# Shaping a minibinder against HicA

The target is bacterial HicA: MNKRHHKTLSDVYARPVSGSIKWGDIEALFIALGAEVHEREGSRIAVLLKGQKKIFHRPHPRPTTDKGAVNSIRVWLDSLGIRP

The starting minibinder is: SIEAFYESRLASYQQRMDAMELELEEAEDGRSRREILRALARIFSDFRNLARRYANRLASNPDLAEERESFEGMVAHYQDILDEADEELEKLER

This is the structural model for those sequences.
């Protein structure tokens, strides 16, 4: 993971929950962690990481990740032992 | 505090949505997919409405404009997802 990925991971863990994280940075972090990202119908994507699958909706038209998704990502990464 | 209350409600709705999205991903037949999508649409609508209420609660406080905009972004996001669900349901009903 590079410096930008580490910043995104730290931002995902920030309190209070951040509303300004770009979804592109989230996807880049997932890829750097070894995830597979698969397109689904509409805005849905499936992310496979460490033997688990999660479904997300890419934000549209704004590039920022909604706070609900950020919170879900933090909880998921924590359950996988991935912390800043 | 309002932030703590919001975070608790957010976590609850997000957990339900996450579980239902996985059910939809794994559903193989159109009837099951329709039923799951209808349940998801109700959850999307509830979450959008929650976000709208918090944005409205913050509307009179200019010191919290960024927080308000974040909730408004959530309203738009869940509205887009709800529109997608409605379109998917129309396809499955034909």
């Amino acid at each position: 993971m590079n410096k930008r990925h580490h910043k995104t991971l730290s931002d995902v863990y920030a309190r209070p929950v951040s509303g300004s994280i770009k979804w592109g940075d989230i996807e880049a972090l997932f890829i750097a962690l070894g995830a597979e990202v698969h397109e689904r119908e509409g805005s849905r994507i499936a992310v496979l990481l460490k033997g688990q699958k999660k479904i997300f909706h890419r934000p549209h038209p704004r590039p920022t990740t909604d706070k609900g998704a950020v919170n879900s990502i933090r909880v998921w990464l924590d359950s996988l032992g991935i912390r800043p | 505090s309002i932030e703590a209350f919001y975070e608790s409600r957010l976590a609850s709705y997000q957990q339900r949505m996450d579980a239902m999205e996985l059910e939809l991903e794994e559903a193989e037949d159109g009837r099951s997919r329709r039923e799951i999508l209808r349940a998801l649409a109700r959850i999307f609508s509830d979450f959008r409405n929650l976000a709208r209420r918090y944005a409205n609660r913050l509307a009179s406080n200019p010191d919290l404009a960024e927080e308000r905009e974040s909730f408004e972004g959530m309203v738009a996001h869940y509205q887009d997802i709800l529109d997608e669900a409605d379109e998917e349901l129309e396809k499955l009903e034909r």

Every structure here is a computed model of the complex, and every binding outcome is a prediction drawn from those models, not a measurement.

## Helices 1 and 3 against the target's strands and loops

Round 1 combines L10V, D18R, F47V and D80S, and the variant's predicted engagement with the target fades sharply. In the starting binder, L10 of helix 1 rests against target K67, and D18 hydrogen bonds to target S72. F47, on helix 2, only grazes target G68, as D80 on helix 3 does target H60 and P61. The variant cannot be placed reliably, so there are no new contacts to read. Reversing the charge at position 18 beside a basic surface is a plausible cause, but any of the mutations could contribute. The starting design remains the running best.

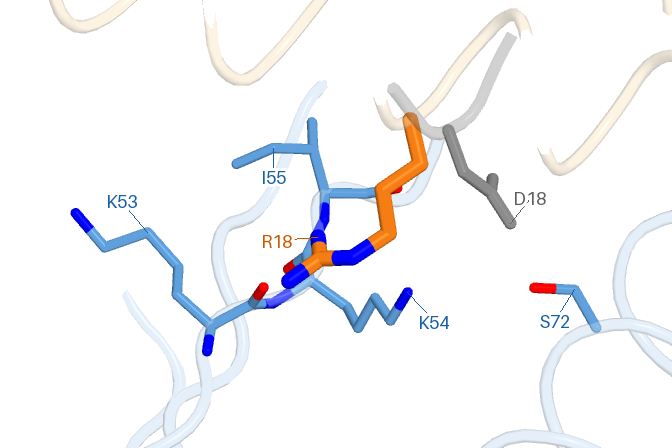
D18R is overlaid on the earlier pose, with the old side chain in gray, the new one in orange, and target K53, K54, I55 and S72 in blue. These views use one predicted model apiece and draw its polar contacts as dashes; some don't hold up in repeat predictions, and the text doesn't count them.

Under E21R, in round 2, predicted binding is far worse. Binder E21 reaches from helix 1 to the target's strands, lying against R44 and I55, forming a salt bridge with R44 and hydrogen bonding to H57. With arginine there, no dependable binding mode emerges. The likely problem is that a positive group now faces target R44 where a complementary carboxylate used to be. E21 stays.

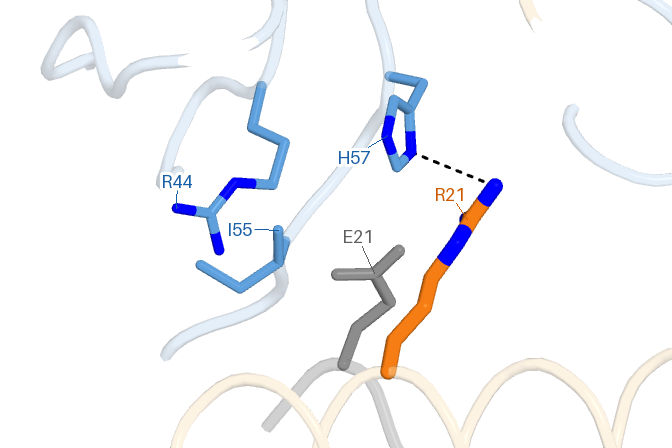
E21R is shown with target R44, I55 and H57.

Round 3 tries E84S, probably a neutral change according to the model. Binder E84, on helix 3, fits against the target loop at G42 and S43, hydrogen bonding to the backbone and side chain of S43. Serine merely brushes G42. Those hydrogen bonds apparently bring little net gain, perhaps because water can satisfy the same groups. The running best keeps E84.

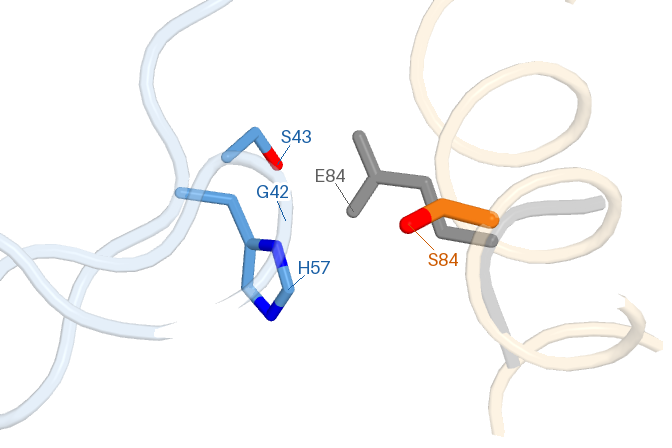
E84S is shown with target G42, S43 and H57.

The round 4 set, E21R, E25L, E84T and E88M, is predicted to be very unfavorable for binding. Besides the glutamates just discussed, it removes binder E25, which pairs with target R40 and K53, and binder E88, which pairs with target R44. The model finds no convincing placement, and the set is dropped. Stripping acids from a face that meets basic residues looks costly, but E21R does comparable damage alone, so we learn little about the others.

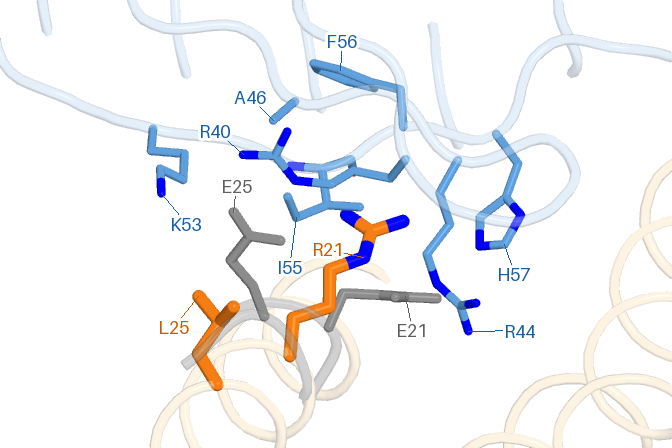
E21R and E25L are overlaid on the earlier pose, near target R40, R44, K53, I55 and H57.

## Helix 3 beside target D66 and K67

Round 5 introduces E67P, and modelled engagement with the target holds about steady. Binder E67 forms a salt bridge with target K67, whereas proline makes no lasting contact. That ion pair seems dispensable, and proline may be tolerated because it sits early in helix 3, where its missing amide hydrogen matters less. The mutation is not carried forward.

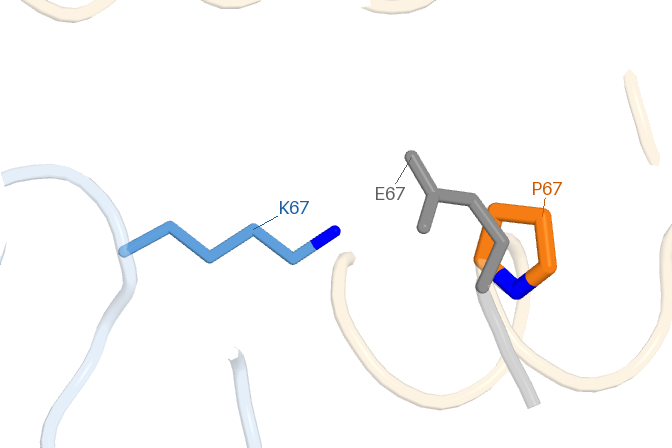
Binder mutation E67P is shown with target K67.

With M74Q, in round 6, binding is predicted to be better. Binder M74 lies against target D66 and K67, while glutamine keeps only the K67 contact. Elsewhere, binder E21 stops packing against target R44, binder H77 leaves target H57, and binder Y78 loses its hydrogen bond to target D66. The contacts therefore do not explain the gain, though a polar amide may suit this charged patch better than methionine does. M74Q joins the running best.

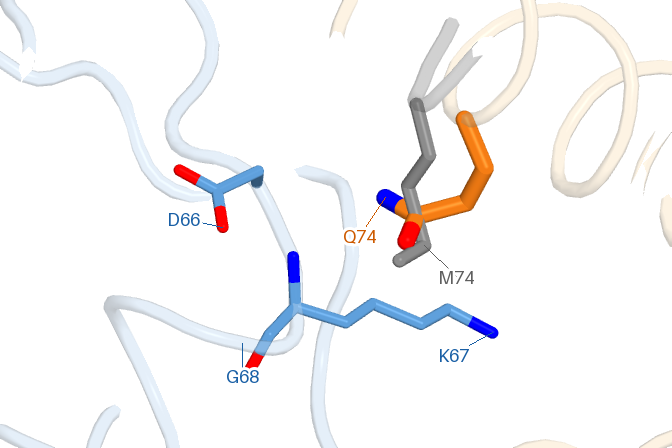
M74Q is shown with target D66, K67 and G68.

## Around target E41, H60 and K53

Round 7 brings K91R, which the model rates as probably a worse binder. Lysine and arginine at this position, late in helix 3, both form a salt bridge with target E41. The variant even restores the packing of binder E21 on target R44 and the hydrogen bond from binder Y78 to target D66. Nothing in these contacts accounts for the decline, and the mutation is set aside.

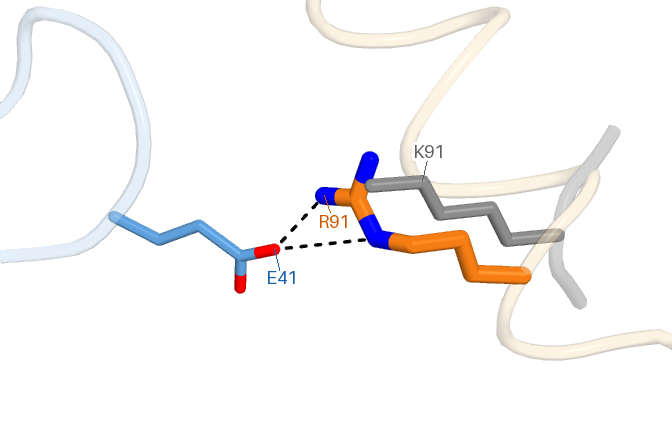
K91R is shown with target E41.

D80Y, in round 8, is computed to be roughly neutral for binding. Binder D80 hardly reaches target H60, whereas the tyrosine settles against it. Binder A76 also gains contact with target P61, and binder E21 with target R44 and H57. More contact along this loop evidently need not improve the prediction, and D80 stays.

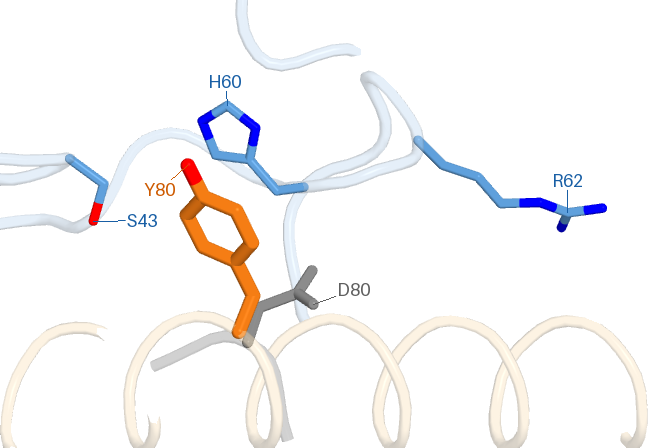
D80Y is shown with target S43, H60 and R62.

In round 9, the E26M variant's engagement with the target is expected to weaken. In the running best, E26 on helix 1 forms a salt bridge with target K53, and methionine finds no steady partner. Gains elsewhere, including binder E3 against target P16, do not make up the difference. This suggests that the negative charge beside target K53 is useful, and E26 is retained.

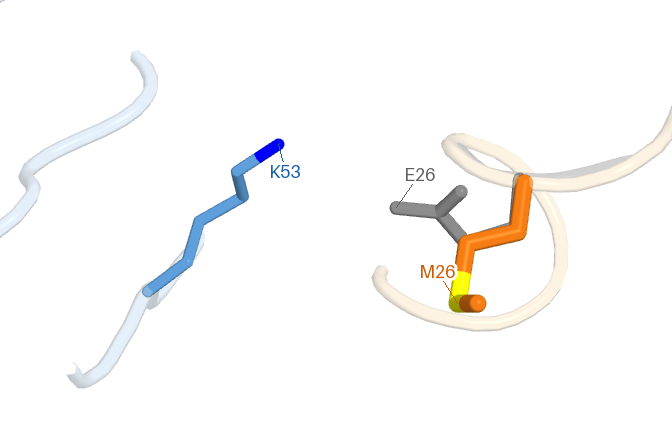
E26M is shown with target K53.

## The start of helix 1

Under E7Y, in round 10, modelled binding is better. Binder E7, paired with target R15 in the starting model, by now touches target V17 and forms a salt bridge with target K67. Tyrosine instead lies against target K67 and G68, where a flat ring could plausibly cover the lysine's aliphatic stem and the backbone that glycine leaves exposed.

The benefit may be partly indirect. Binder D18 trades its hydrogen bond to target S72 for a salt bridge with target K54, binder Q74 gains a hydrogen bond to target D66, and binder L10 and Q14 lose contact with target G68. The running best now carries E7Y and M74Q.

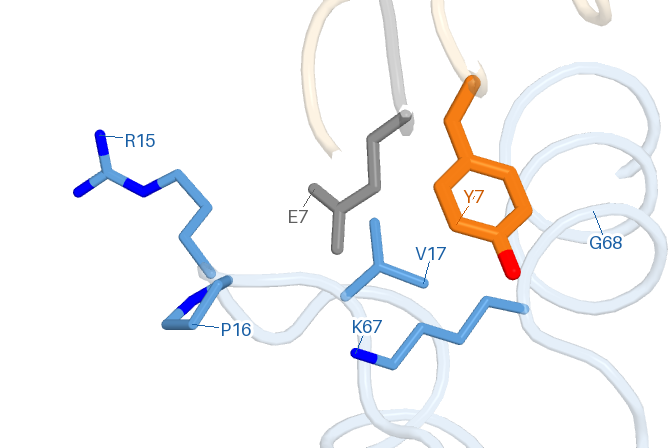
E7Y is shown with target R15, P16, V17, K67 and G68.

## Along helix 3 and around target R40 to R44

Round 11 tests E88I, predicted to make a much worse binder. Binder E88 sits close to the like charge of target E41 but forms a salt bridge with target R44. Isoleucine rests against E41 and gives up that bridge. In this background, the attraction to R44 appears to be worth more than relief from the repulsion, and the running best is unchanged.

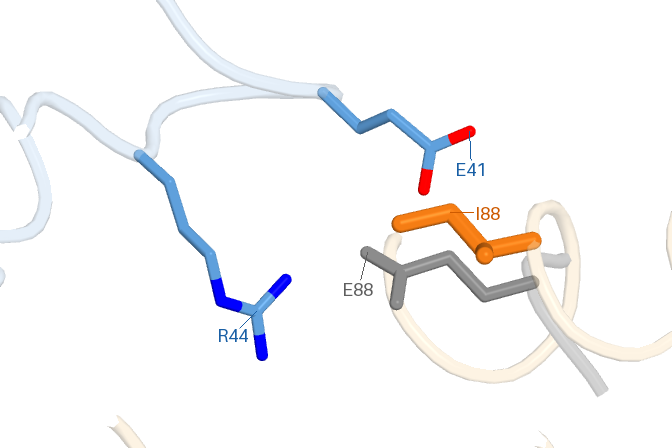
E88I is shown with target E41 and R44.

A85S, in round 12, is about neutral for predicted binding. Neither alanine nor serine at this helix 3 position makes a persistent contact with HicA, so the added hydroxyl presumably has little to act on. A85 is kept.

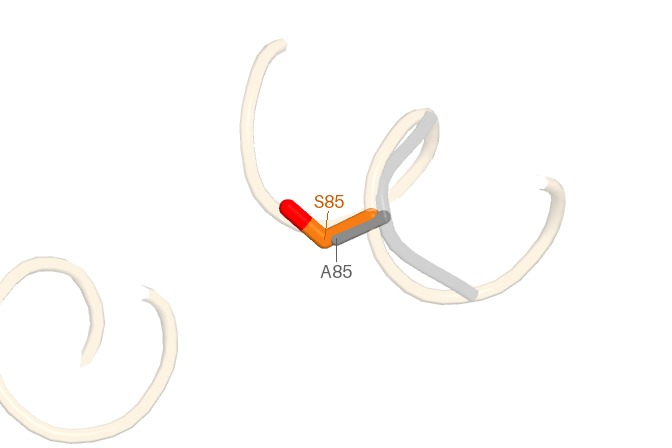
A85S is shown with no target residue near enough to draw.

Round 13 combines E25D, G73H, E88I and K91R, and predicted engagement with the target strengthens. On helix 1, the shorter D25 preserves the salt bridges to target R40 and K53 and still lies against R40, while its other packing moves from K53 to I55. On helix 3, G73 has no steady contact, but histidine reaches target R62, T64 and D66 and hydrogen bonds to the T64 backbone. Binder I88 again exchanges the bridge to target R44 for packing on target E41. Binder R91 pairs with that same E41, which K91 has by now stopped contacting. Salt bridges also appear from binder E26 to target K53 and from binder E69 to target R62.

The histidine is a tempting explanation, since it engages a loop that glycine cannot reach, but no variant isolates it. E88I and K91R each hurt alone in earlier backgrounds, so their costs are presumably either outweighed or altered in this company. All four mutations enter the running best.

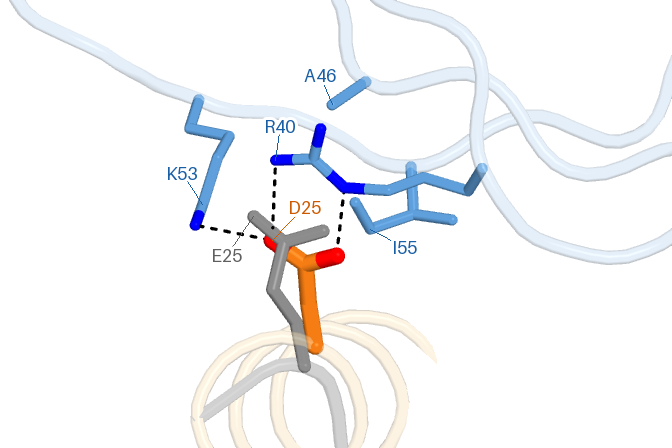
E25D is shown with target R40, A46, K53 and I55.

## Helix 1 opposite target R44

With E21D, in round 14, computed binding is far worse. Aspartate keeps the salt bridge to target R44 and the contact with target I55, but loses the hydrogen bond to target H57. Taken with E21R, this suggests that binder position 21 needs both negative charge and reach, with glutamate's extra methylene letting it serve R44 and H57 together. E21 stays.

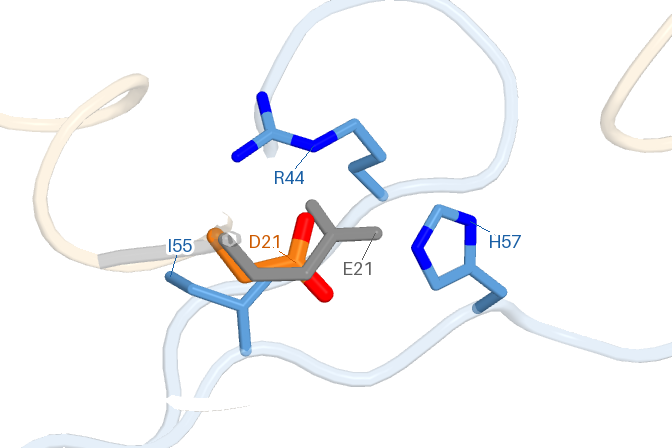
E21D is shown with target R44, I55 and H57.

Round 15 makes L24E, probably a much poorer binder by the model's estimate. Binder L24 only skims target R44, and the glutamate forms no stable target contact despite that nearby positive charge. The pose shifts, binder E21 loses its salt bridge with target R44, and binder H73 loses its packing and hydrogen bond at target T64. Leucine may help support the binder's own helices, or another acid may be unwelcome so near binder E21 and D25. L24 is retained.

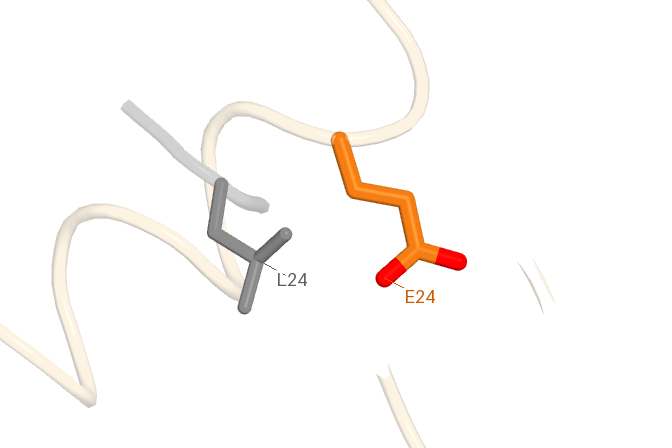
L24E is shown with the earlier binder overlaid on the new pose and no target residue near enough to draw.

## Facing target R62 to G68

The round 16 combination, E3K, Y7A, H73E and H77S, is strongly unfavorable for predicted binding. Binder E3 pairs with target K67, and binder Y7 covers target K67 and G68, but neither replacement holds a contact. Binder H73 gives up its hold on the target loop, and binder H77 its packing and hydrogen bond with target D66, leaving E73 and S77 just grazing target R62.

Binder Q14, D18 and E69 also lose their respective contacts with target S72, K54 and R62, although binder E21 and E84 gain interactions with target R44. The damage seems spread across this side of the interface and cannot be assigned to one mutation. None is kept.

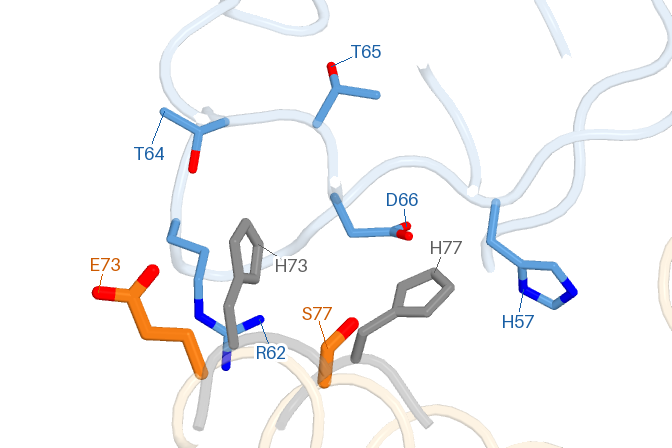
H73E and H77S are shown with target H57, R62, T64, T65 and D66.

In round 17, the Y7R variant's modelled engagement falls steeply. Tyrosine's packing against target K67 and G68 disappears, and arginine finds no lasting partner. Binder E3 and E69 lose their salt bridges to target K67 and R62, and binder Q14 comes away from target S72. Glutamate at position 7 can pair with K67 and tyrosine can lie along it, whereas arginine is probably repelled. Y7 stays.

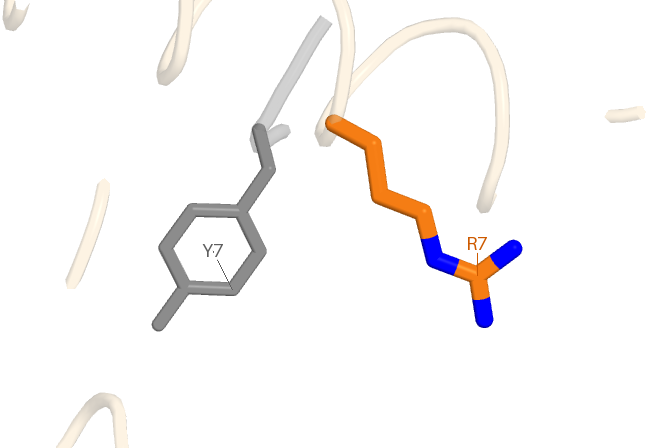
Y7R is shown with the earlier binder overlaid on the new pose and no target residue within drawing range.

## Helices 1 and 2 at the target's strands

Under A11S, E21K, L22P and L37G, in round 18, binding is expected to be far worse. In the running best, A11 has no steady target contact, E21 engages target R44, I55 and H57, L22 leans on target K53, and L37 of helix 2 lightly touches target R44. The variant yields no trustworthy pose. Lysine at position 21 repeats the charge reversal of E21R, while proline and glycine could each destabilize a helix. These effects cannot be separated, and the set is discarded.

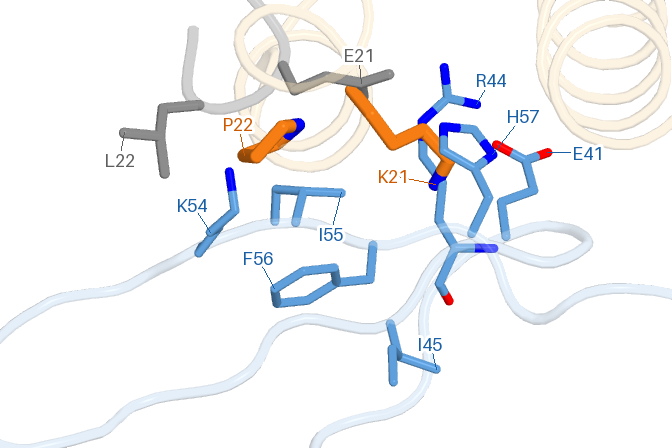
E21K and L22P are overlaid on the earlier pose, near target E41, R44, K54, I55 and H57.

## The interface as a whole

The best design overall comes from round 13 and carries E7Y, E25D, G73H, M74Q, E88I and K91R. It is predicted to bind far better than the starting design, and its interface is modelled with confidence.

Its sequence is: SIEAFYYSRLASYQQRMDAMELELDEAEDGRSRREILRALARIFSDFRNLARRYANRLASNPDLAEERESFEHQVAHYQDILDEADEILERLER

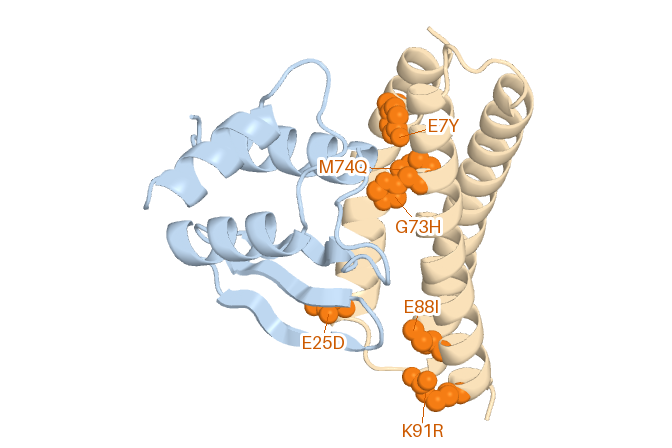
The final complex is shown with HicA in pale blue, the binder in pale orange, and the side chains that differ from the start as orange spheres.

The predictions favor a binder whose helix 1 presents an acidic face to HicA's basic strands. The clearest preference is glutamate at position 21, long enough to reach both target R44 and H57. Around it, binder D18 pairs with target K54, D25 with target R40 and K53, and E26 with target K53. Earlier in that helix, tyrosine is the best residue tried at position 7, lying over target K67 and G68.

On helix 3, the models favor polar side chains facing target R62 to D66: glutamine at position 74 and, on less direct evidence, histidines at 73 and 77. Binder I88 and R91 meet target E41, but they are supported only as part of the set that includes D25 and H73. Binder positions 67, 80, 84 and 85 tolerate the single mutations tried without benefiting.

The predictions argue against positive charge at binder positions 7 and 21, shortening E21, removing the acid at 26, and replacing L24 with an acid, even though that leucine scarcely meets the target.